# Mutational analysis of a nanobody designed against SecB

The target was the protein-export chaperone SecB from Myroides odoratimimus.

Target sequence: MEQKENKARLQFENFVVPEFYAQKIVDDSGFENIFDLEPRAVISRKEKQFHISIAIELVDLDSGIKINMLGIGVFSYDVGNEEELLSYMGLNGPAIVFPYLRSFISTYTANSGLNTVTIPTLNLSMFKQSIIENIIDLDNE

Starting nanobody, numbered sequentially along the chain: QVQLVESGGALVQPGGSLRLSCAASGFTRGALWPRWYRQAPGKEREWVAGMNVLTGRTSYEDSVKGRFTISRDDARNTVYLQMNSLKPEDTAVYYCNVYGYQQYWGQGTQVTVSS

Backbone model:
Amino acid sequence: MEQKENKARLQFENFVVPEFYAQKIVDDSGFENIFDLEPRAVISRKEKQFHISIAIELVDLDSGIKINMLGIGVFSYDVGNEEELLSYMGLNGPAIVFPYLRSFISTYTANSGLNTVTIPTLNLSMFKQSIIENIIDLDNE
Amino acid sequence: QVQLVESGGALVQPGGSLRLSCAASGFTRGALWPRWYRQAPGKEREWVAGMNVLTGRTSYEDSVKGRFTISRDDARNTVYLQMNSLKPEDTAVYYCNVYGYQQYWGQGTQVTVSS
């Protein structure tokens, strides 16, 4: 819809959930509580765009639900400073995407006839180094 | 698994037009990020165009801006590259690339621009 972005140095374009699987746990034998996150950054410097994906595996025995979800935030940027760009991918991007993933899960569980599951607040800066070290750069082979 | 099949490469005269197609089959994990690359003989593969299907944003390498257009037909799961005002320096094998949580490449289609 926007004809032209405000030339902001970092723009969050959209959040999408291309994968979402949920199961009700009927018999919890063989299940344990799980909360695993795997954030990842993928960039095209030619297109001045990156994606932050967060994959989550959640098993919440109290609510009797298992969720696997992939949430993706799409970003554009307009900076040449590499240190700043790495900070966008390792800090700002994940911090922007995570609340959307959290809200999606809360909304799903609230609407599914189950107790609302709210994943805990996390300091996503703990993932910064791992994200930066494992960036997928689509234009460099 | 994902398979990409390019088609539409041909021999054309300078100033001509050509439309490349990239048909995708299968499902990707994640958002599609379709892109076109090309590789001329003896040169490194270079990015030509990209499209973010979530926002509709497109971008192009400087030498093809105004002449090439990337587009997508959602119903056919096909990505196109419309190439107009072709020049001899556009001669290359053109590759479709899609990122969907991992990269997928097509086999390439040859475009030759010659008198």
């Amino acid at each position: 819809m926007e004809q032209k972005e405000n030339k902001a140095r970092l723009q969050f374009e959209n959040f999408v959930v291309p994968e979402f699987y949920a199961q009700k746990i009927v018999d919890d034998s063989g299940f344990e509580n799980i909360f695993d996150l795997e954030p990842r950054a993928v960039i095209s410097r030619k297109e001045k765009q990156f994606h932050i994906s967060i994959a989550i595996e959640l098993v919440d025995l109290d609510s009797g639900i298992k969720i696997n979800m992939l949430g993706i935030g799409v970003f554009s940027y307009d900076v040449g400073n590499e240190e700043e760009l790495l900070s966008y991918m390792g800090l700002n991007g994940p911090a922007i995407v995570f609340p959307y993933l959290r809200s999606f899960i809360s909304t799903y569980t609230a609407n599914s006839g189950l107790n609302t599951v709210t994943i805990p607040t996390l300091n996503l800066s703990m993932f910064k180094q791992s994200i930066i070290e494992n960036i997928i750069d689509l234009d460099n082979e | 698994q994902v398979q990409l099949v390019e088609s539409g490469g041909a021999l054309v005269q300078p100033g001509g037009s050509l439309r490349l197609s990239c048909a995708a089959s299968g499902f990707t994990r994640g958002a599609l990020w379709p892109r076109w690359y090309r590789q001329a003989p003896g040169k490194e593969r270079e990015w030509v165009a990209g499209m973010n299907v979530l926002t509709g944003r497109t971008s192009y390498e400087d030498s093809v801006k105004g002449r090439f257009t990337i587009s997508r037909d959602d119903a056919r799961n096909t990505v196109y590259l419309q190439m107009n005002s072709l020049k001899p320096e556009d001669t290359a094998v053109y590759y479709c690339n899609v990122y969907g949580y991992q990269q997928y490449w097509g086999q390439g289609t040859q475009v030759t621009v010659s008198s």

All structures and binding outcomes were computational predictions, and none was measured.

## Round 1: N52F and Y99L

Engineered into the starting template, N52F and Y99L greatly loosened predicted binding. In the nanobody, Asn52 of CDR2 had hydrogen-bonded to target Gln49, and Tyr99 of CDR3 had rested against target Val42 and Leu138. The variant could not be placed reliably and was dropped. Phenylalanine cannot replace that hydrogen bond, although either mutation could have been responsible.

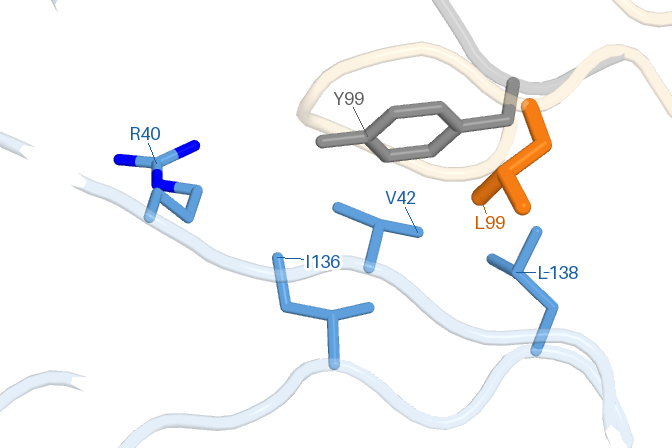
Y99L overlaid on the template's pose, with the old side chain gray, the new one orange, and target Arg40, Val42, Ile136 and Leu138 blue. In every panel, a dashed line is a polar contact in that particular model; a bond that most other predictions lack is treated as absent in the text.

## Round 2: R35F and Y101W

The R35F/Y101W variant's predicted affinity was far lower than the template's. Arg35 in CDR1 had formed salt bridges with target Glu47 and Asp139 and a hydrogen bond to the Leu138 backbone, while Tyr101 in CDR3 had contacted target Arg40 and Leu70. No dependable binding mode emerged, plausibly because the acidic pair lost its positive partner, though the bulkier tryptophan may have contributed.

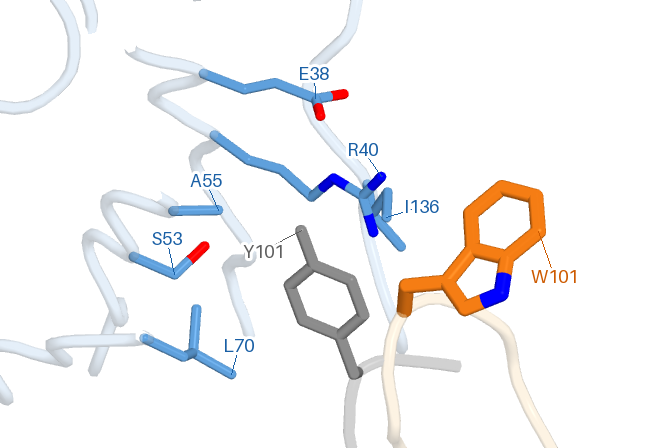
Y101W overlaid on the template's pose, near target Glu38, Arg40 and Leu70.

## Round 3: S59L and Y101P

Modelled engagement of SecB by the S59L/Y101P variant waned sharply. Ser59 in CDR2 had only grazed target Glu47, whereas the backbone of nanobody Tyr101 had hydrogen-bonded to target Arg40. Proline may have distorted CDR3, or leucine may have crowded the glutamate, but the complex was too uncertain to tell.

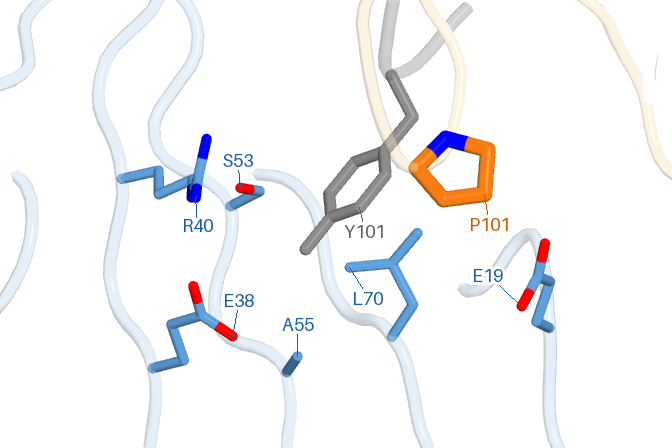
Y101P with target Glu38, Arg40 and Leu70.

## Round 4: T55I and Y101E

Predicted binding improved after T55I and Y101E, and this variant became the template. Ile55 in CDR2 kept threonine's contact with target Glu13 and also reached Val74, a suitable partner for a nonpolar side chain. Nanobody Asn52 and the Leu54 backbone gained hydrogen bonds to target His51 and Asn14, respectively. Glu101 gave up the tyrosine's contacts, suggesting that gains in CDR2 outweighed losses in CDR3, although the mutations were not tested separately.

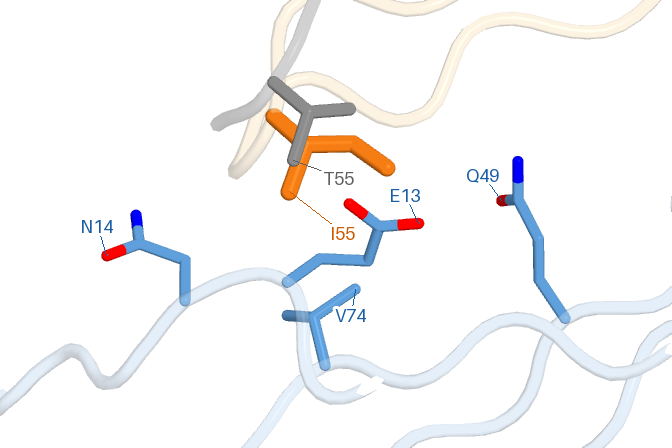
T55I with target Glu13, Asn14, Gln49 and Val74.

## Round 5: R35Y

In the model, the R35Y variant seemed to bind far less strongly than the template. Nanobody Arg35 had bridged target Glu47 and Asp139 while hydrogen-bonding to Ser44 and the Leu138 backbone. With tyrosine there, the nanobody found no convincing position on SecB. This single mutation showed the arginine's importance and suggested that a neutral hydroxyl could not stand in for its charge.

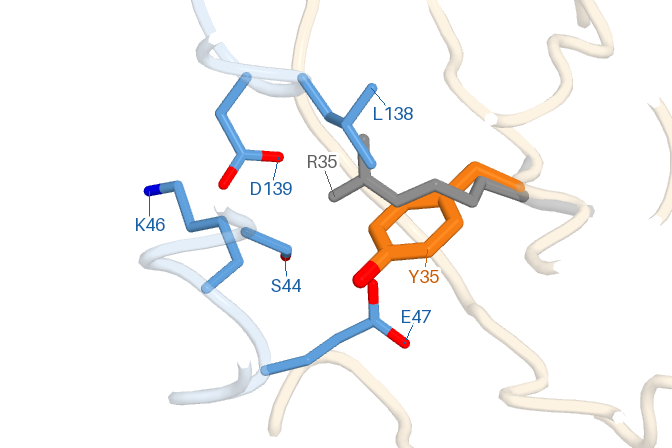
R35Y overlaid on the template's pose, near target Ser44, Glu47, Leu138 and Asp139.

## Round 6: W33H

Introduced into the template, W33H loosened computed binding severely. Trp33 in CDR1 had lain across target Ser44, Glu47, Gln49, His51 and Leu138, with a hydrogen bond to Glu47. Histidine retained only the Leu138 contact. Target His51 also lost its hydrogen bond to nanobody Asn52, though it gained a contact with Tyr99 of CDR3. The smaller, more polar ring probably could not cover the same surface.

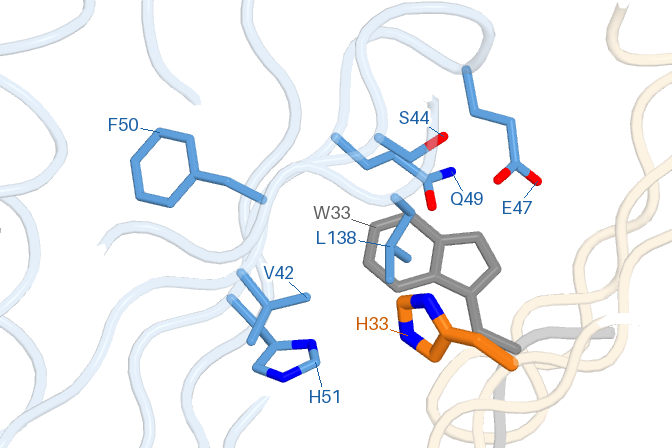
W33H with target Ser44, Glu47, Gln49, His51 and Leu138.

## Round 7: G50K

Compared with the template's, the G50K variant's expected affinity was much lower. Gly50 in CDR2 had sat just within reach of target Glu47, yet lysine produced no trustworthy complex. Despite its complementary charge, the long side chain may simply have lacked room.

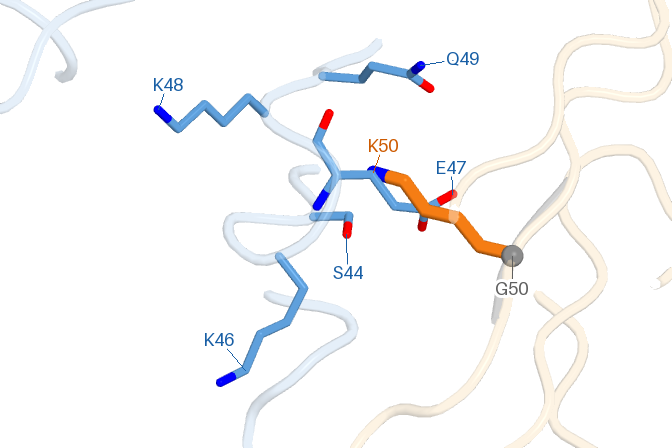
G50K overlaid on the template's pose, near target Lys46, Glu47 and Gln49.

## Round 8: Y99R and Q103L

Predicted engagement by the Y99R/Q103L variant fell steeply. Within CDR3, Leu103 preserved glutamine's contact with target Leu138, but Arg99 lost the tyrosine's hold on target Val42 and Leu138. Nanobody Ile55 also lost touch with target Glu13. New contacts from nanobody Trp33 and Ser59 to target Ile43 and Glu47 did not compensate. The likelier cause was the exchange of an aromatic ring for a charge at a hydrophobic patch.

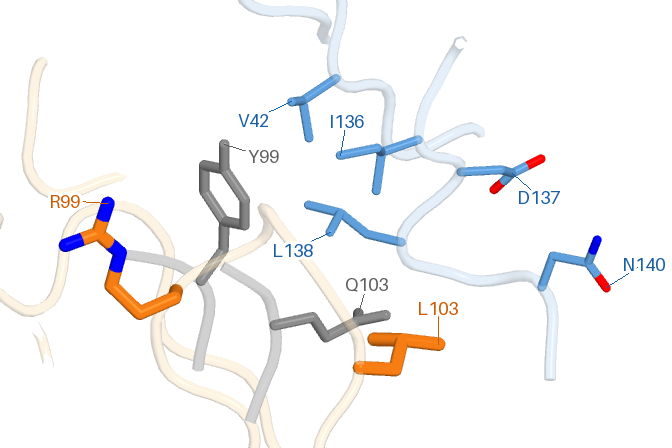
Y99R and Q103L with target Val42, Ile136, Asp137 and Leu138.

## Round 9: G56D and G100A

Computed binding improved after G56D and G100A, and both were carried forward. Neither position 56 in CDR2 nor position 100 in CDR3 touched SecB consistently, before or after, but nanobody Tyr99 gained a contact with target Ile136. Replacing flexible glycines may have steadied the loops, an inference the contacts alone could not confirm.

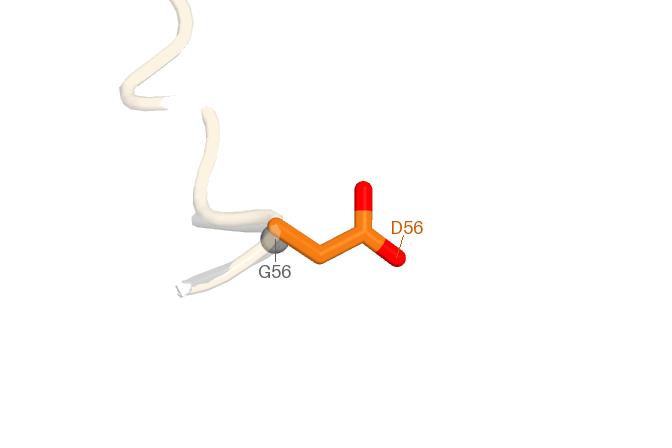
G56D, with no target residue near enough to be drawn.

## Round 10: G50S and L54Y

The G50S/L54Y variant was predicted to bind less strongly than the template. In CDR2, Ser50 gained a hydrogen bond to target Glu47, and Tyr54 added target Pro18 to leucine's contacts with Asn14, Val16, His51, Ile72 and Val74. However, nanobody Arg35 lost its hydrogen bond to the backbone of target Leu138. The local gains did not explain the decline; the larger side chains may have shifted the fit elsewhere.

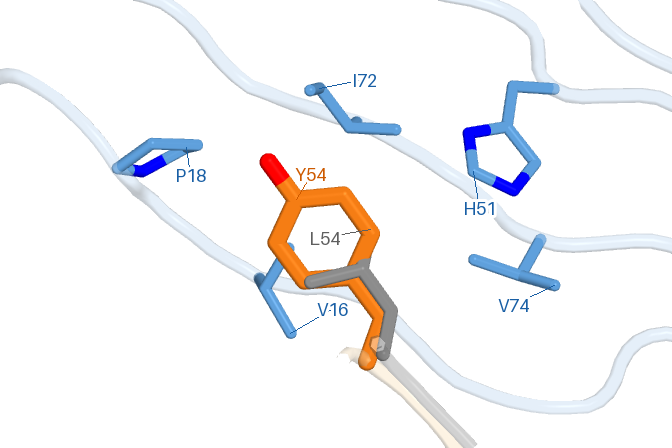
L54Y with target Val16, Pro18, His51, Ile72 and Val74.

## Round 11: R35E and Y99V

Built into the template, R35E and Y99V greatly weakened modelled binding. Nanobody Glu35 hydrogen-bonded to target Ser44 but placed a negative charge beside Glu47 and Asp139, presumably turning attraction into repulsion. Val99 in CDR3 still touched target Val42 and Ile136 but no longer reached Leu138, which may have added to the loss.

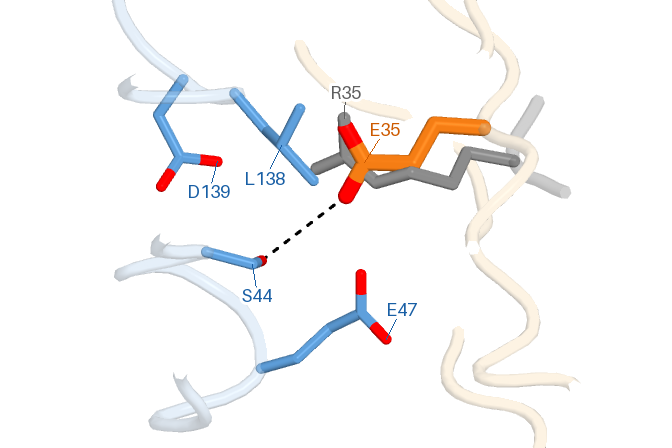
R35E with target Ser44, Glu47, Leu138 and Asp139.

## Round 12: P34Y

The P34Y variant's computed affinity was higher than the template's, and the mutation was kept. Neither proline nor tyrosine at this CDR1 position made lasting contact with SecB, but the neighbouring contacts changed. Nanobody Leu32 reached target Ile72, while nanobody Trp33 exchanged its packing against target Glu47 for a contact with Phe50 and a hydrogen bond to Gln49. Removing the rigid proline may have let the loop settle more favorably.

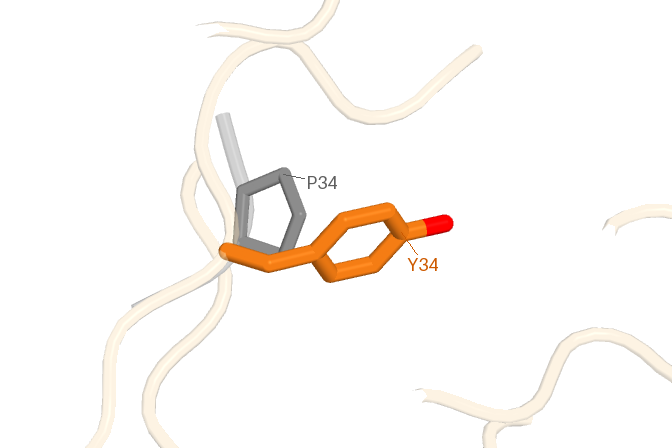
P34Y, with no target residue close enough to appear.

## Round 13: N52K and E101G

Engagement by the N52K/E101G variant waned markedly in the prediction. Nanobody Lys52 still lay against target Gln49 but lacked asparagine's hydrogen bonds to Gln49 and His51, and the CDR1 contacts gained in round 12 disappeared. Gly101 in CDR3 merely brushed target Ile136, where glutamate had made no stable contact. Disruption around position 52 was therefore the likelier explanation, although a more flexible CDR3 could have contributed.

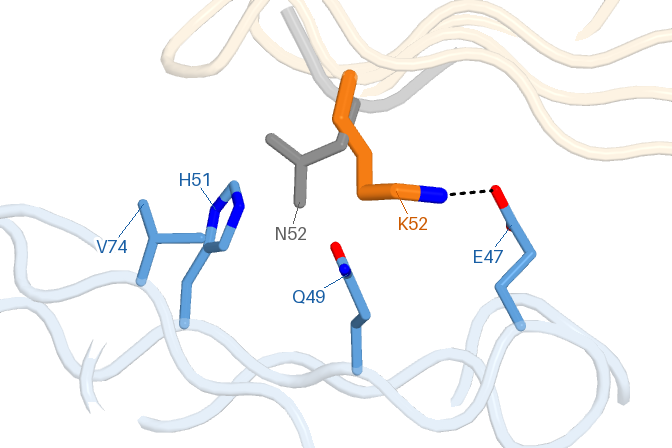
N52K with target Glu47, Gln49, His51 and Val74.

## Round 14: R57G and Y99F

Predicted binding remained comparable after R57G and Y99F, so the template was unchanged. Phe99 in CDR3 preserved the contacts with target Val42, Ile136 and Leu138, suggesting that the ring mattered more than the hydroxyl. Gly57 in CDR2 forfeited arginine's salt bridge with target Glu13. Either that bridge contributed little or the second mutation offset its loss.

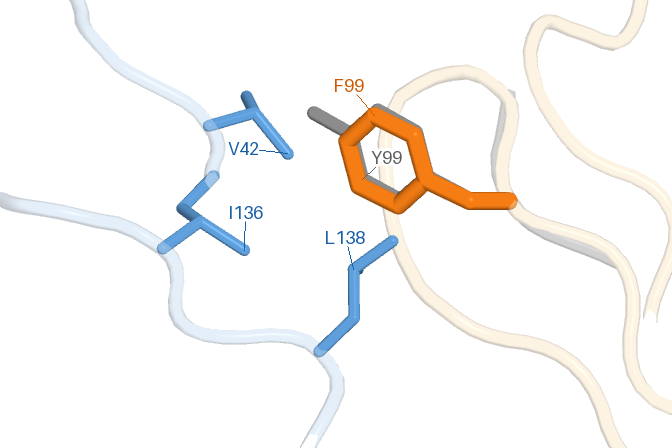
Y99F with target Val42, Ile136 and Leu138.

## Round 15: G30I and E101F

In the model, the G30I/E101F variant seemed to bind more strongly than the template, and it was adopted. Neither replaced residue had held a steady contact. Ile30 in CDR1 now rested on target Pro18, and Phe101 in CDR3 lay against target Leu70 and Ile72. Both plausibly buried additional nonpolar surface, but their contributions were not separated.

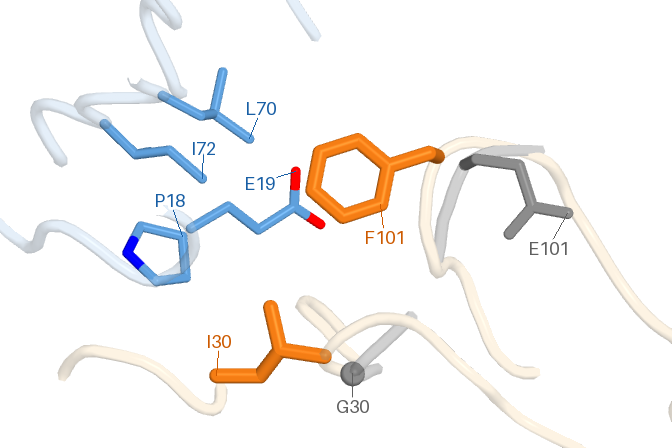
G30I and E101F with target Pro18, Glu19, Leu70 and Ile72.

## What SecB favored in a binder

The best design came from round 15 and was predicted to bind far better than the starting nanobody. It carried G30I, P34Y, T55I, G56D, G100A and Y101F, the last by way of glutamate.

Final sequence: QVQLVESGGALVQPGGSLRLSCAASGFTRIALWYRWYRQAPGKEREWVAGMNVLIDRTSYEDSVKGRFTISRDDARNTVYLQMNSLKPEDTAVYYCNVYAFQQYWGQGTQVTVSS

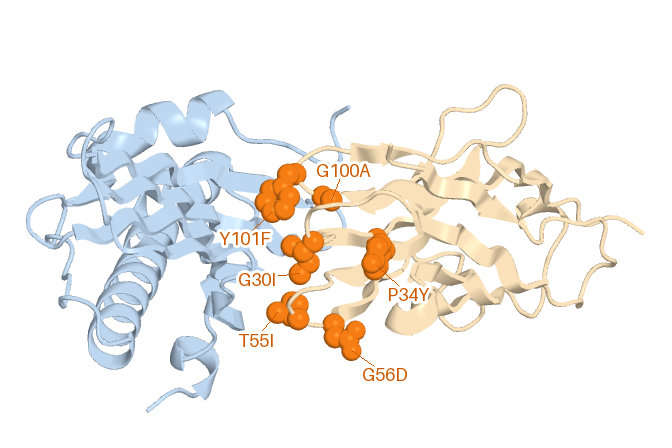
The final complex, with SecB pale blue, the nanobody pale orange and the side chains that differ from the start shown as orange spheres.

The predictions favored an interface anchored by two CDR1 residues: Arg35, supplying positive charge to target Glu47 and Asp139, and Trp33, spreading a large ring over target Val42, Ser44, His51 and Leu138. Paired mutations also pointed to a compact hydrogen-bonding residue at nanobody position 52, facing target Gln49 and His51, and an aromatic one at 99, facing target Val42, Ile136 and Leu138.

Around this core, the better designs placed hydrophobic side chains at nanobody positions 30, 55 and 101, against target Pro18, Val74 and the Leu70/Ile72 pair, respectively. Nanobody Tyr34 and the Asp56/Ala100 combination appeared to help indirectly. The predictions argued against removing or reversing the charge at nanobody position 35, shrinking the ring at 33, or introducing lysine at 50. With less certainty, they also disfavored replacing Asn52 or putting a nonaromatic side chain at 99.